Fitting a nanobody to a basic, helical site on OsmC

How does a protein grip a surface crowded with arginine and lysine? These side chains are long, flexible and comfortable in water, with a positive tip on a hydrocarbon stem. On our target, the osmotically inducible protein OsmC from Desulfovibrio, they project from helices alongside nonpolar residues, so a binder faces charge and grease together.

The target sequence: MDNSVLNVTFDGGMRISATIRGFGVHTDQKPEQGGENSAPTPFELFFASLATCAGVFAKRFCDRKGISAEGLSIAVECEFDPDPKKYRAQKITTVITLPPGFPQEYETALVRTVEGCPVKKQVMEPPQFETRLVR

The starting nanobody: QVQLAETGGGLVQPGGARTLSCAASESLDNFNEMGWYRQAPGKPRELVAEIVVGSVPLYGDSLKGRFTISRDNAANTVNLQMNNLAPEDTALYYCNAYFSDLYTYEDYWGQGTQVTVSS

Here is the predicted structure of the unmutated complex.
Amino acid sequence: MDNSVLNVTFDGGMRISATIRGFGVHTDQKPEQGGENSAPTPFELFFASLATCAGVFAKRFCDRKGISAEGLSIAVECEFDPDPKKYRAQKITTVITLPPGFPQEYETALVRTVEGCPVKKQVMEPPQFETRLVR
Amino acid sequence: QVQLAETGGGLVQPGGARTLSCAASESLDNFNEMGWYRQAPGKPRELVAEIVVGSVPLYGDSLKGRFTISRDNAANTVNLQMNNLAPEDTALYYCNAYFSDLYTYEDYWGQGTQVTVSS
Repeated sequence: MDNSVLNVTFDGGMRISATIRGFGVHTDQKPEQGGENSAPTPFELFFASLATCAGVFAKRFCDRKGISAEGLSIAVECEFDPDPKKYRAQKITTVITLPPGFPQEYETALVRTVEGCPVKKQVMEPPQFETRLVR
Repeated sequence: QVQLAETGGGLVQPGGARTLSCAASESLDNFNEMGWYRQAPGKPRELVAEIVVGSVPLYGDSLKGRFTISRDNAANTVNLQMNNLAPEDTALYYCNAYFSDLYTYEDYWGQGTQVTVSS
């Protein structure tokens, strides 16, 4: 819809936070990376965005079809590149656990709906990146 | 504004058949779901048939086997073939298209086309 500005604050140590529409989002690092493990890493928030978007679309699907979402769950599994110098996700799998009694005829439609989640599409069609400095 | 126009309604004898057509003002490829719903007097609107992109068609209870939804890309229409019609199929039939992306999720509805099965 509109262009957005998201501002970051440096909270001490390796703690980095952002405010989004008045909501706080907090990150830290693991001790081996200089942090105190007080919050997820930025990379872990990337997976959280994929997982929650899948959740929104799965929930929306169930609501639209009049299907109970009780027992529905979403997990995102990541397989990393085995080369330790390339710290990069190689395969990301969205795992949908169906509620008991979920109609079989809707299974493929649910998968296709979740696969269309916009956060995942943004990864599949990456934006242009640019960095500029201001004195 | 997306516009949906239904055609094909009218009076049908019991046991008869009829095809409803829904023309969209833009490409059918722009929508995540397309379908047909109906509303009989004094009853809530109910699903007749729908297509979720990339999936097999889905049908309302008790309508499977008699009704078939299909997509005609050349005509840019979503069609509903109705067979073995009975008086309980008398209703106003609505075309629906559903769009969902990062910023917007919306339903679009046609004005409806009346199917009346004589008793």

The structures here are computed, as is every verdict on whether binding rises, falls or holds; nothing is measured. Numbering runs sequentially along each chain, without an antibody numbering scheme.

In the starting model, the nanobody's E33 in CDR1, E50 in CDR2 and D107 in CDR3 form salt bridges around target R64 and K65. CDR2 also lies along the target helix bearing A109 and R112, while CDR3 reaches target R60, P118 and M1. Each candidate is made from, and compared with, the best design so far, which we call the parent sequence.

1. Is binding lost with Y98E and D101I? Yes, predicted binding declines. In the parent's CDR3, Y98 rests against target R64, and D101 grazes target F57 and P118. Glutamate might seem a natural partner for arginine, but it gives up the ring's broad surface. The candidate cannot be placed reliably on the target, so that explanation is an inference.

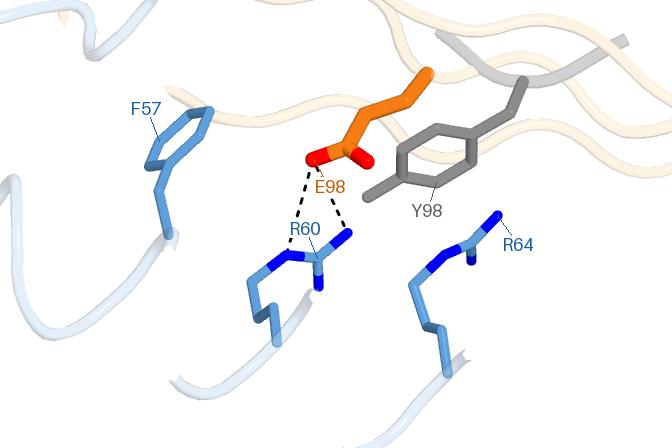
Y98E near target F57, R60 and R64, with the old side chain gray, the new one orange and target residues blue. Here and below, any dashes link polar atoms that lie close in one sampled model; some don't hold up in repeat predictions, and the text doesn't count them.

2. Is binding diminished in the E33R, V53W, D101M and Y105Q variant? Yes, greatly, the prediction says. Binder E33 pairs with target R64 and K65, which an arginine would probably repel, and Y105Q removes a ring from beside target R60. With no trustworthy complex, we cannot divide the blame among the four mutations.

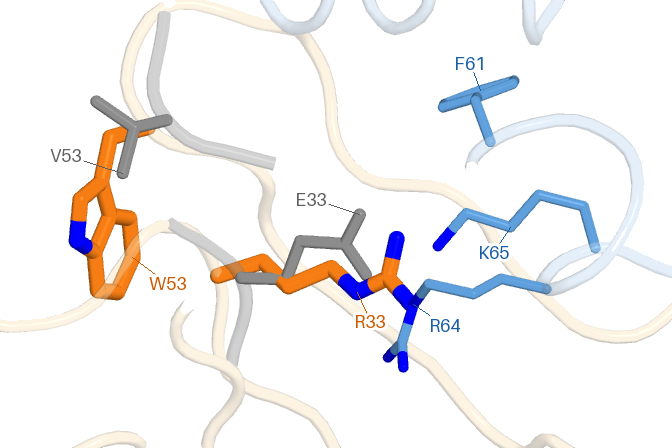
E33R and V53W, laid onto the parent's pose, near target F61, R64 and K65.

3. Is the candidate with G54D, Y98R and Y103N going to bind worse? Yes, it is expected to bind far worse. The parent's G54 hydrogen-bonds through its backbone to target R112, Y98 meets target R64, and Y103 meets target M1. The new contacts are uncertain, but setting another arginine beside R64 plausibly brings like charges together.

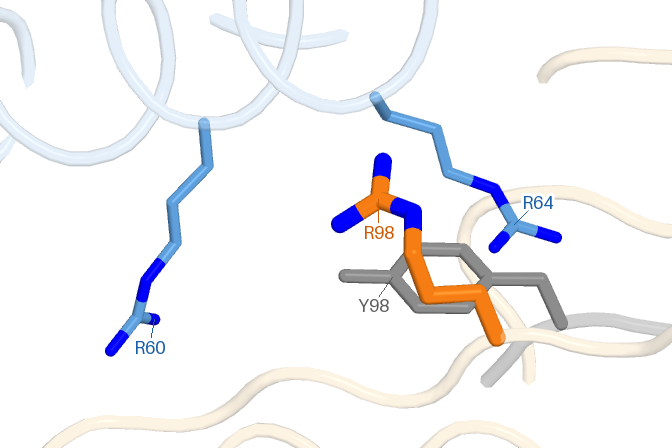
Y98R beside target R60 and R64.

4. Would V52A, N96I and Y98F leave the nanobody binding any differently from the parent sequence? Yes, much more weakly in the model. Binder V52 sits against target A109, while N96 lies at the edge of the contact between Y98 and target R64. Shrinking the valine and stripping polar groups from around the arginine could both be costly, though no dependable structure shows which matters.

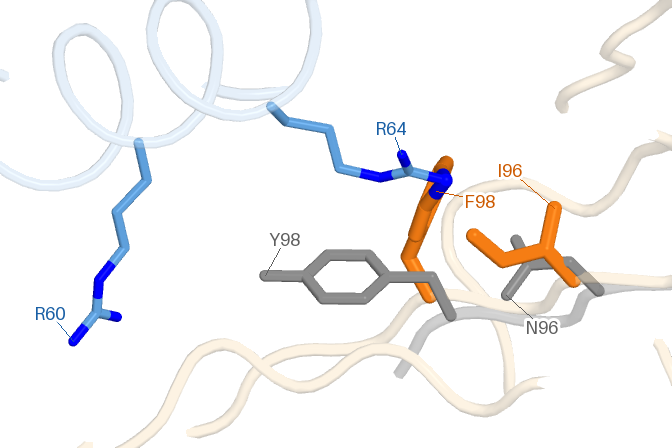
Y98F and N96I near target R60 and R64.

5. Is binding lost with E33R, Y98W and Y103D? Yes, computed binding falls steeply, and the candidate finds no convincing position. The acid that bridges target R64 and K65 is again reversed, while the tyrosines against target R64 and M1 are replaced. Repulsion is a reasonable suspect, as is the bulk of tryptophan.

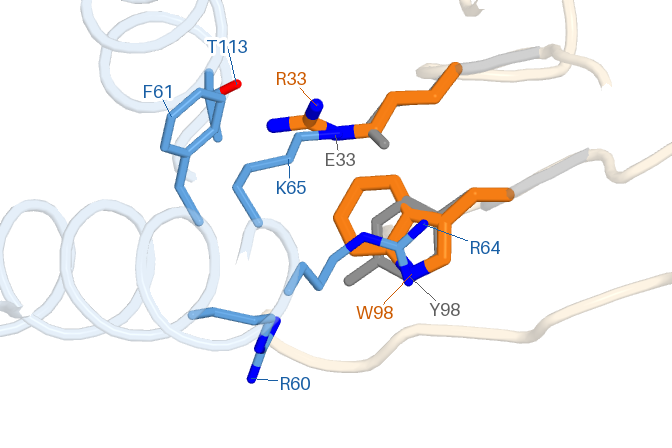
E33R and Y98W, laid onto the parent's pose, near target R60, F61, R64 and K65.

6. Is binding diminished with Y98Q and D107W? Yes, it is predicted to be much diminished. The parent holds target R64 with both the ring of Y98 and the charge of D107. Removing the two together probably leaves that arginine poorly held, although the resulting arrangement is unresolved.

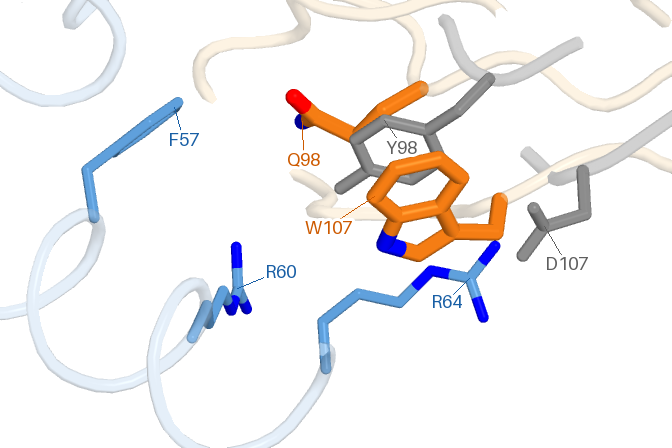
D107W and Y98Q near target F57, R60 and R64.

7. Is the S55T, D101N and Y103S candidate going to bind worse? No, about equally, by prediction. Binder T55 stays against target T108 and A109 and reaches R112, but loses serine's hydrogen bond to the A109 backbone. The backbone of binder N101 bonds to target R60, while S103 only brushes target M1. Gains and losses may cancel, and the starting sequence remains the parent.

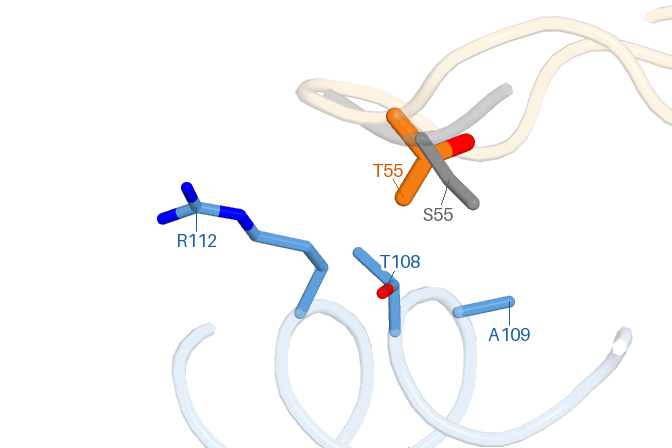
S55T beside target T108, A109 and R112.

8. Would S100P, L102F and Y105H make any difference? Yes, modelled binding is weaker. In the parent's CDR3, S100 hydrogen-bonds to target R60, Y105 leans on the same arginine, and L102 touches target P118. Proline cannot donate that bond and may distort the loop, but the candidate's placement is too uncertain to confirm this.

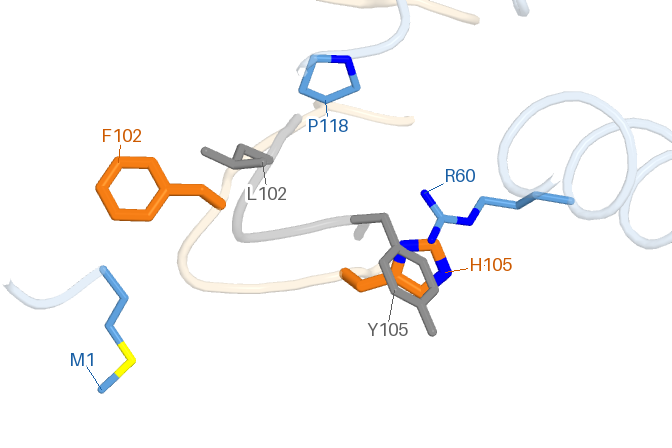
L102F and Y105H, laid onto the parent's pose, near target M1, R60 and P118.

9. Is binding lost with G54A and Y105E? No, predicted binding is gained. Like the tyrosine, binder E105 lies along target R60, and it adds a salt bridge, suiting both the stem and the tip of arginine. Position 54 loses its backbone bond to target R112, and CDR2 resettles: binder V53 meets R112 and binder V56 meets target T108 and A109, while S55 leaves A109 and L58 leaves the target's own E105. The salt bridge is the likeliest benefit, though it is not tested alone. Both mutations enter the parent sequence.

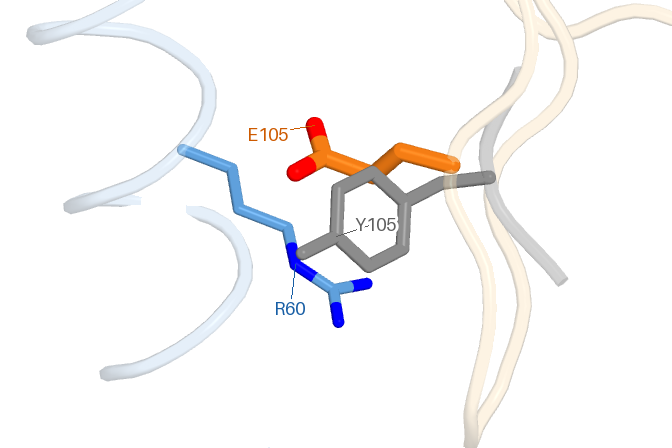
Y105E beside target R60.

10. Is binding diminished in the Y98D and E105Q variant? Yes, sharply, as computed. Glutamine removes the charge that has just paired with target R60, and aspartate removes the ring against target R64. No reliable complex emerges, but the result suggests that where an acid sits matters, since the net charge is unchanged.

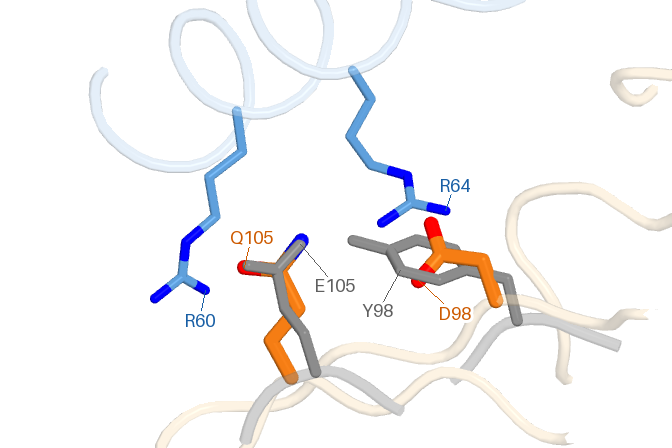
E105Q and Y98D near target R60 and R64.

11. Is the candidate with E33Q, D101I and Y103F going to bind worse? Yes, far worse in the prediction, with no settled position on the target. In this parent, D101 bonds through its backbone to target R60, and Y103 hardly reaches target M1. Glutamine keeps the shape of binder E33 but cannot form its salt bridges to target R64 and K65, which hints that the charge itself counts.

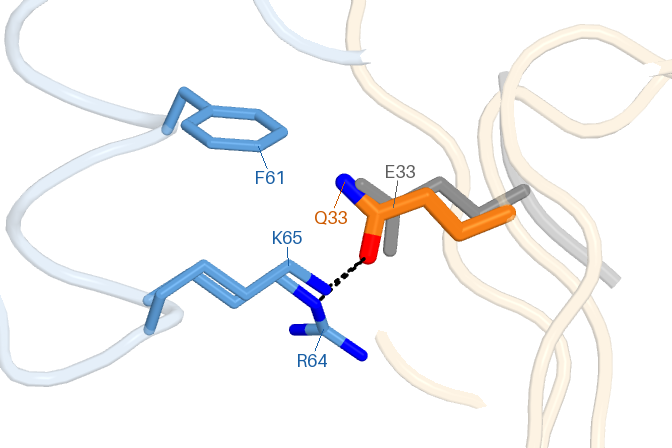
E33Q near target F61, R64 and K65.

12. Would V53A, L58I, S100A and Y103E leave the nanobody binding any differently? Yes, it is expected to bind more strongly. Binder A53 still touches target R112, and I58 still covers target Y106 and A109. A100 gives up serine's hydrogen bond to target R60, but E103 settles against target M1, and binder L102 gains target V56 and F57. Better burial of that leucine may outweigh the lost bond. All four mutations carry forward.

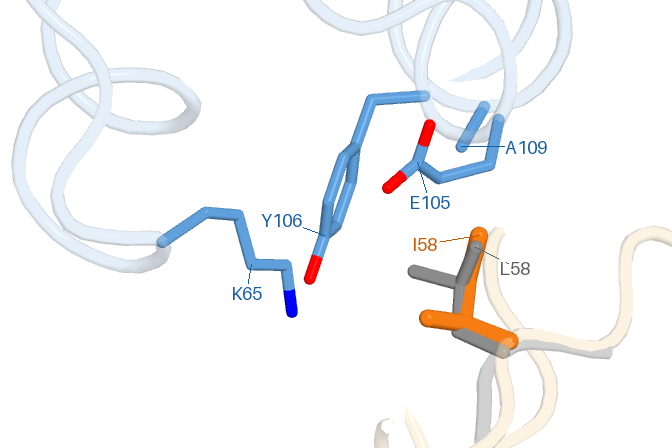
L58I near target K65, E105, Y106 and A109.

13. Is binding lost with N32A and Y98F? Yes, modelled binding declines. Binder position 32 loses a faint touch on target F57, while F98 rests against target R64 as tyrosine does. The missing hydroxyl or amide may matter, but the contacts do not really explain the decline.

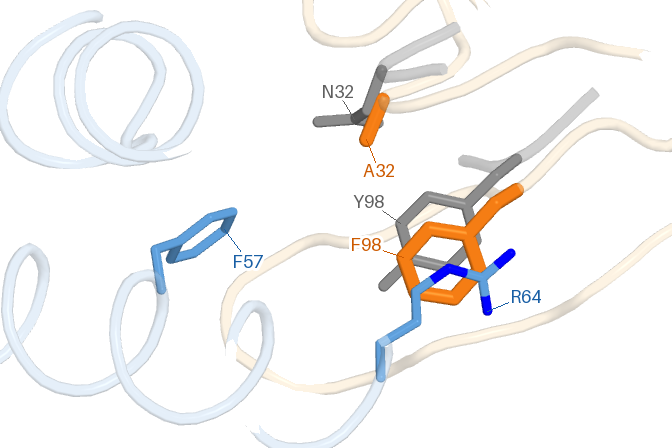
Y98F and N32A near target F57 and R64.

14. Is binding diminished with A53Y, N96T and D107L? Yes, the predicted loss is large. Binder Y53 keeps target R112 and adds T113, although binder V56 loses R112. Meanwhile T96 drops a marginal contact with target R64, and L107 merely skims that arginine where aspartate forms a salt bridge. The broken ion pair probably costs more than the added ring returns.

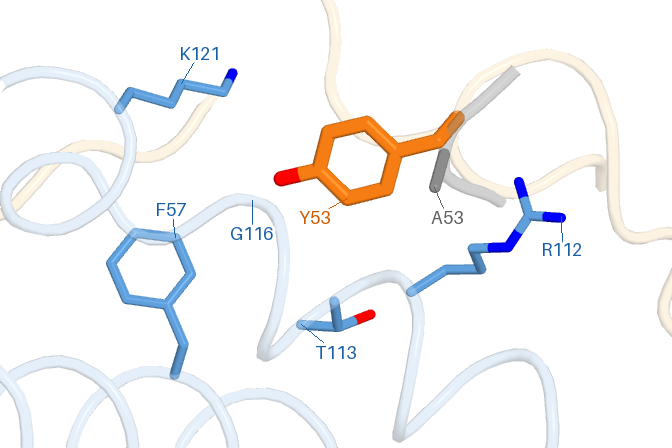
A53Y near target F57, R112, T113, G116 and K121.

15. Is the L28I, I58L and D101N candidate going to bind worse? No, better, according to the model. Binder residue 28 has no lasting target contact before or after, the restored L58 still meets target Y106 and A109, and N101 keeps the backbone bond to target R60. Binder L102 even loses its own backbone bond to R60, so the contacts leave the gain unexplained. This candidate becomes the parent sequence.

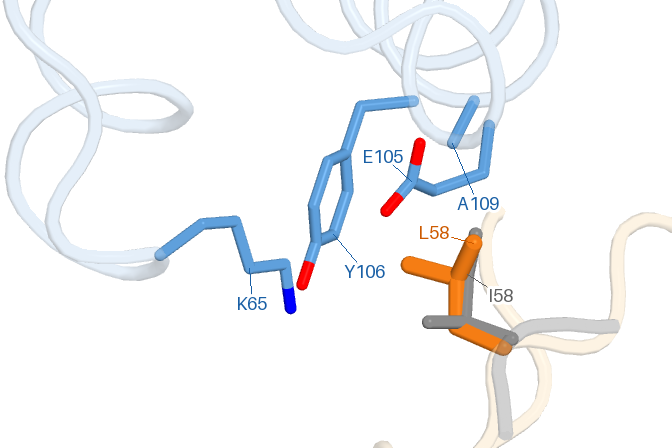
I58L near target K65, E105, Y106 and A109.

16. Would E33W, V52T, Y98Q and D107W change how the nanobody binds? Yes, computed binding is far weaker. Three partners of target R64 vanish together, and a polar threonine replaces the valine against target A109. No credible complex results, plausibly because so little remains to hold that arginine.

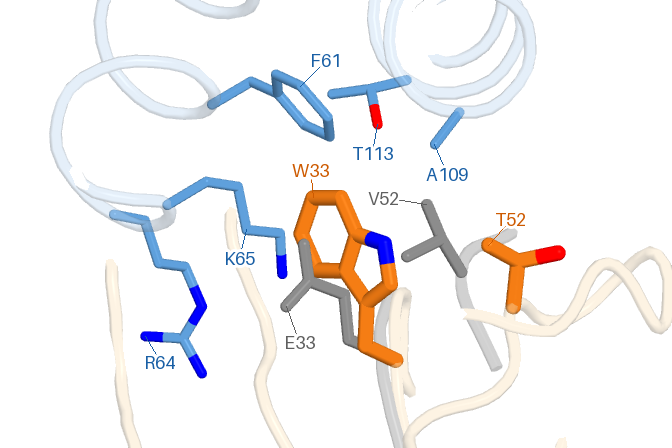
E33W and V52T, laid onto the parent's pose, near target F61, R64, K65 and A109.

The best design is candidate 15, which has a confidently modelled interface and is predicted to bind far better than the start. It carries L28I, V53A, G54A, S100A, D101N, Y103E and Y105E.

Its sequence: QVQLAETGGGLVQPGGARTLSCAASESIDNFNEMGWYRQAPGKPRELVAEIVAASVPLYGDSLKGRFTISRDNAANTVNLQMNNLAPEDTALYYCNAYFANLETEEDYWGQGTQVTVSS

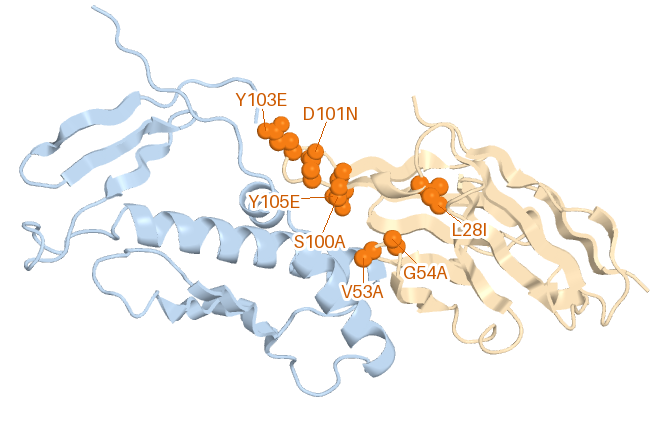
The final complex, with the target pale blue, the binder pale orange and side chains that differ from the start as orange spheres.

So what does this target want? The predictions favor well-placed acids: binder E33, E50 and D107 around target R64 and K65, and binder E105 along target R60. They also favor keeping tyrosine at binder position 98, since every candidate replacing it fares worse, though always alongside other mutations.

Around those charges, the favored design uses modest nonpolar side chains. Binder V52, A53, V56 and L58 line the target helix from Y106 to R112, A100 meets target F57, and L102 nestles among target C53, V56, F57 and P118. The backbone of binder N101 holds target R60, and E103 hydrogen-bonds to the backbone of target M1. The changes to avoid, as far as these combined mutations reveal, are positive charges facing target R64 and K65, and trading a salt-bridging acid for a neutral or bulky side chain.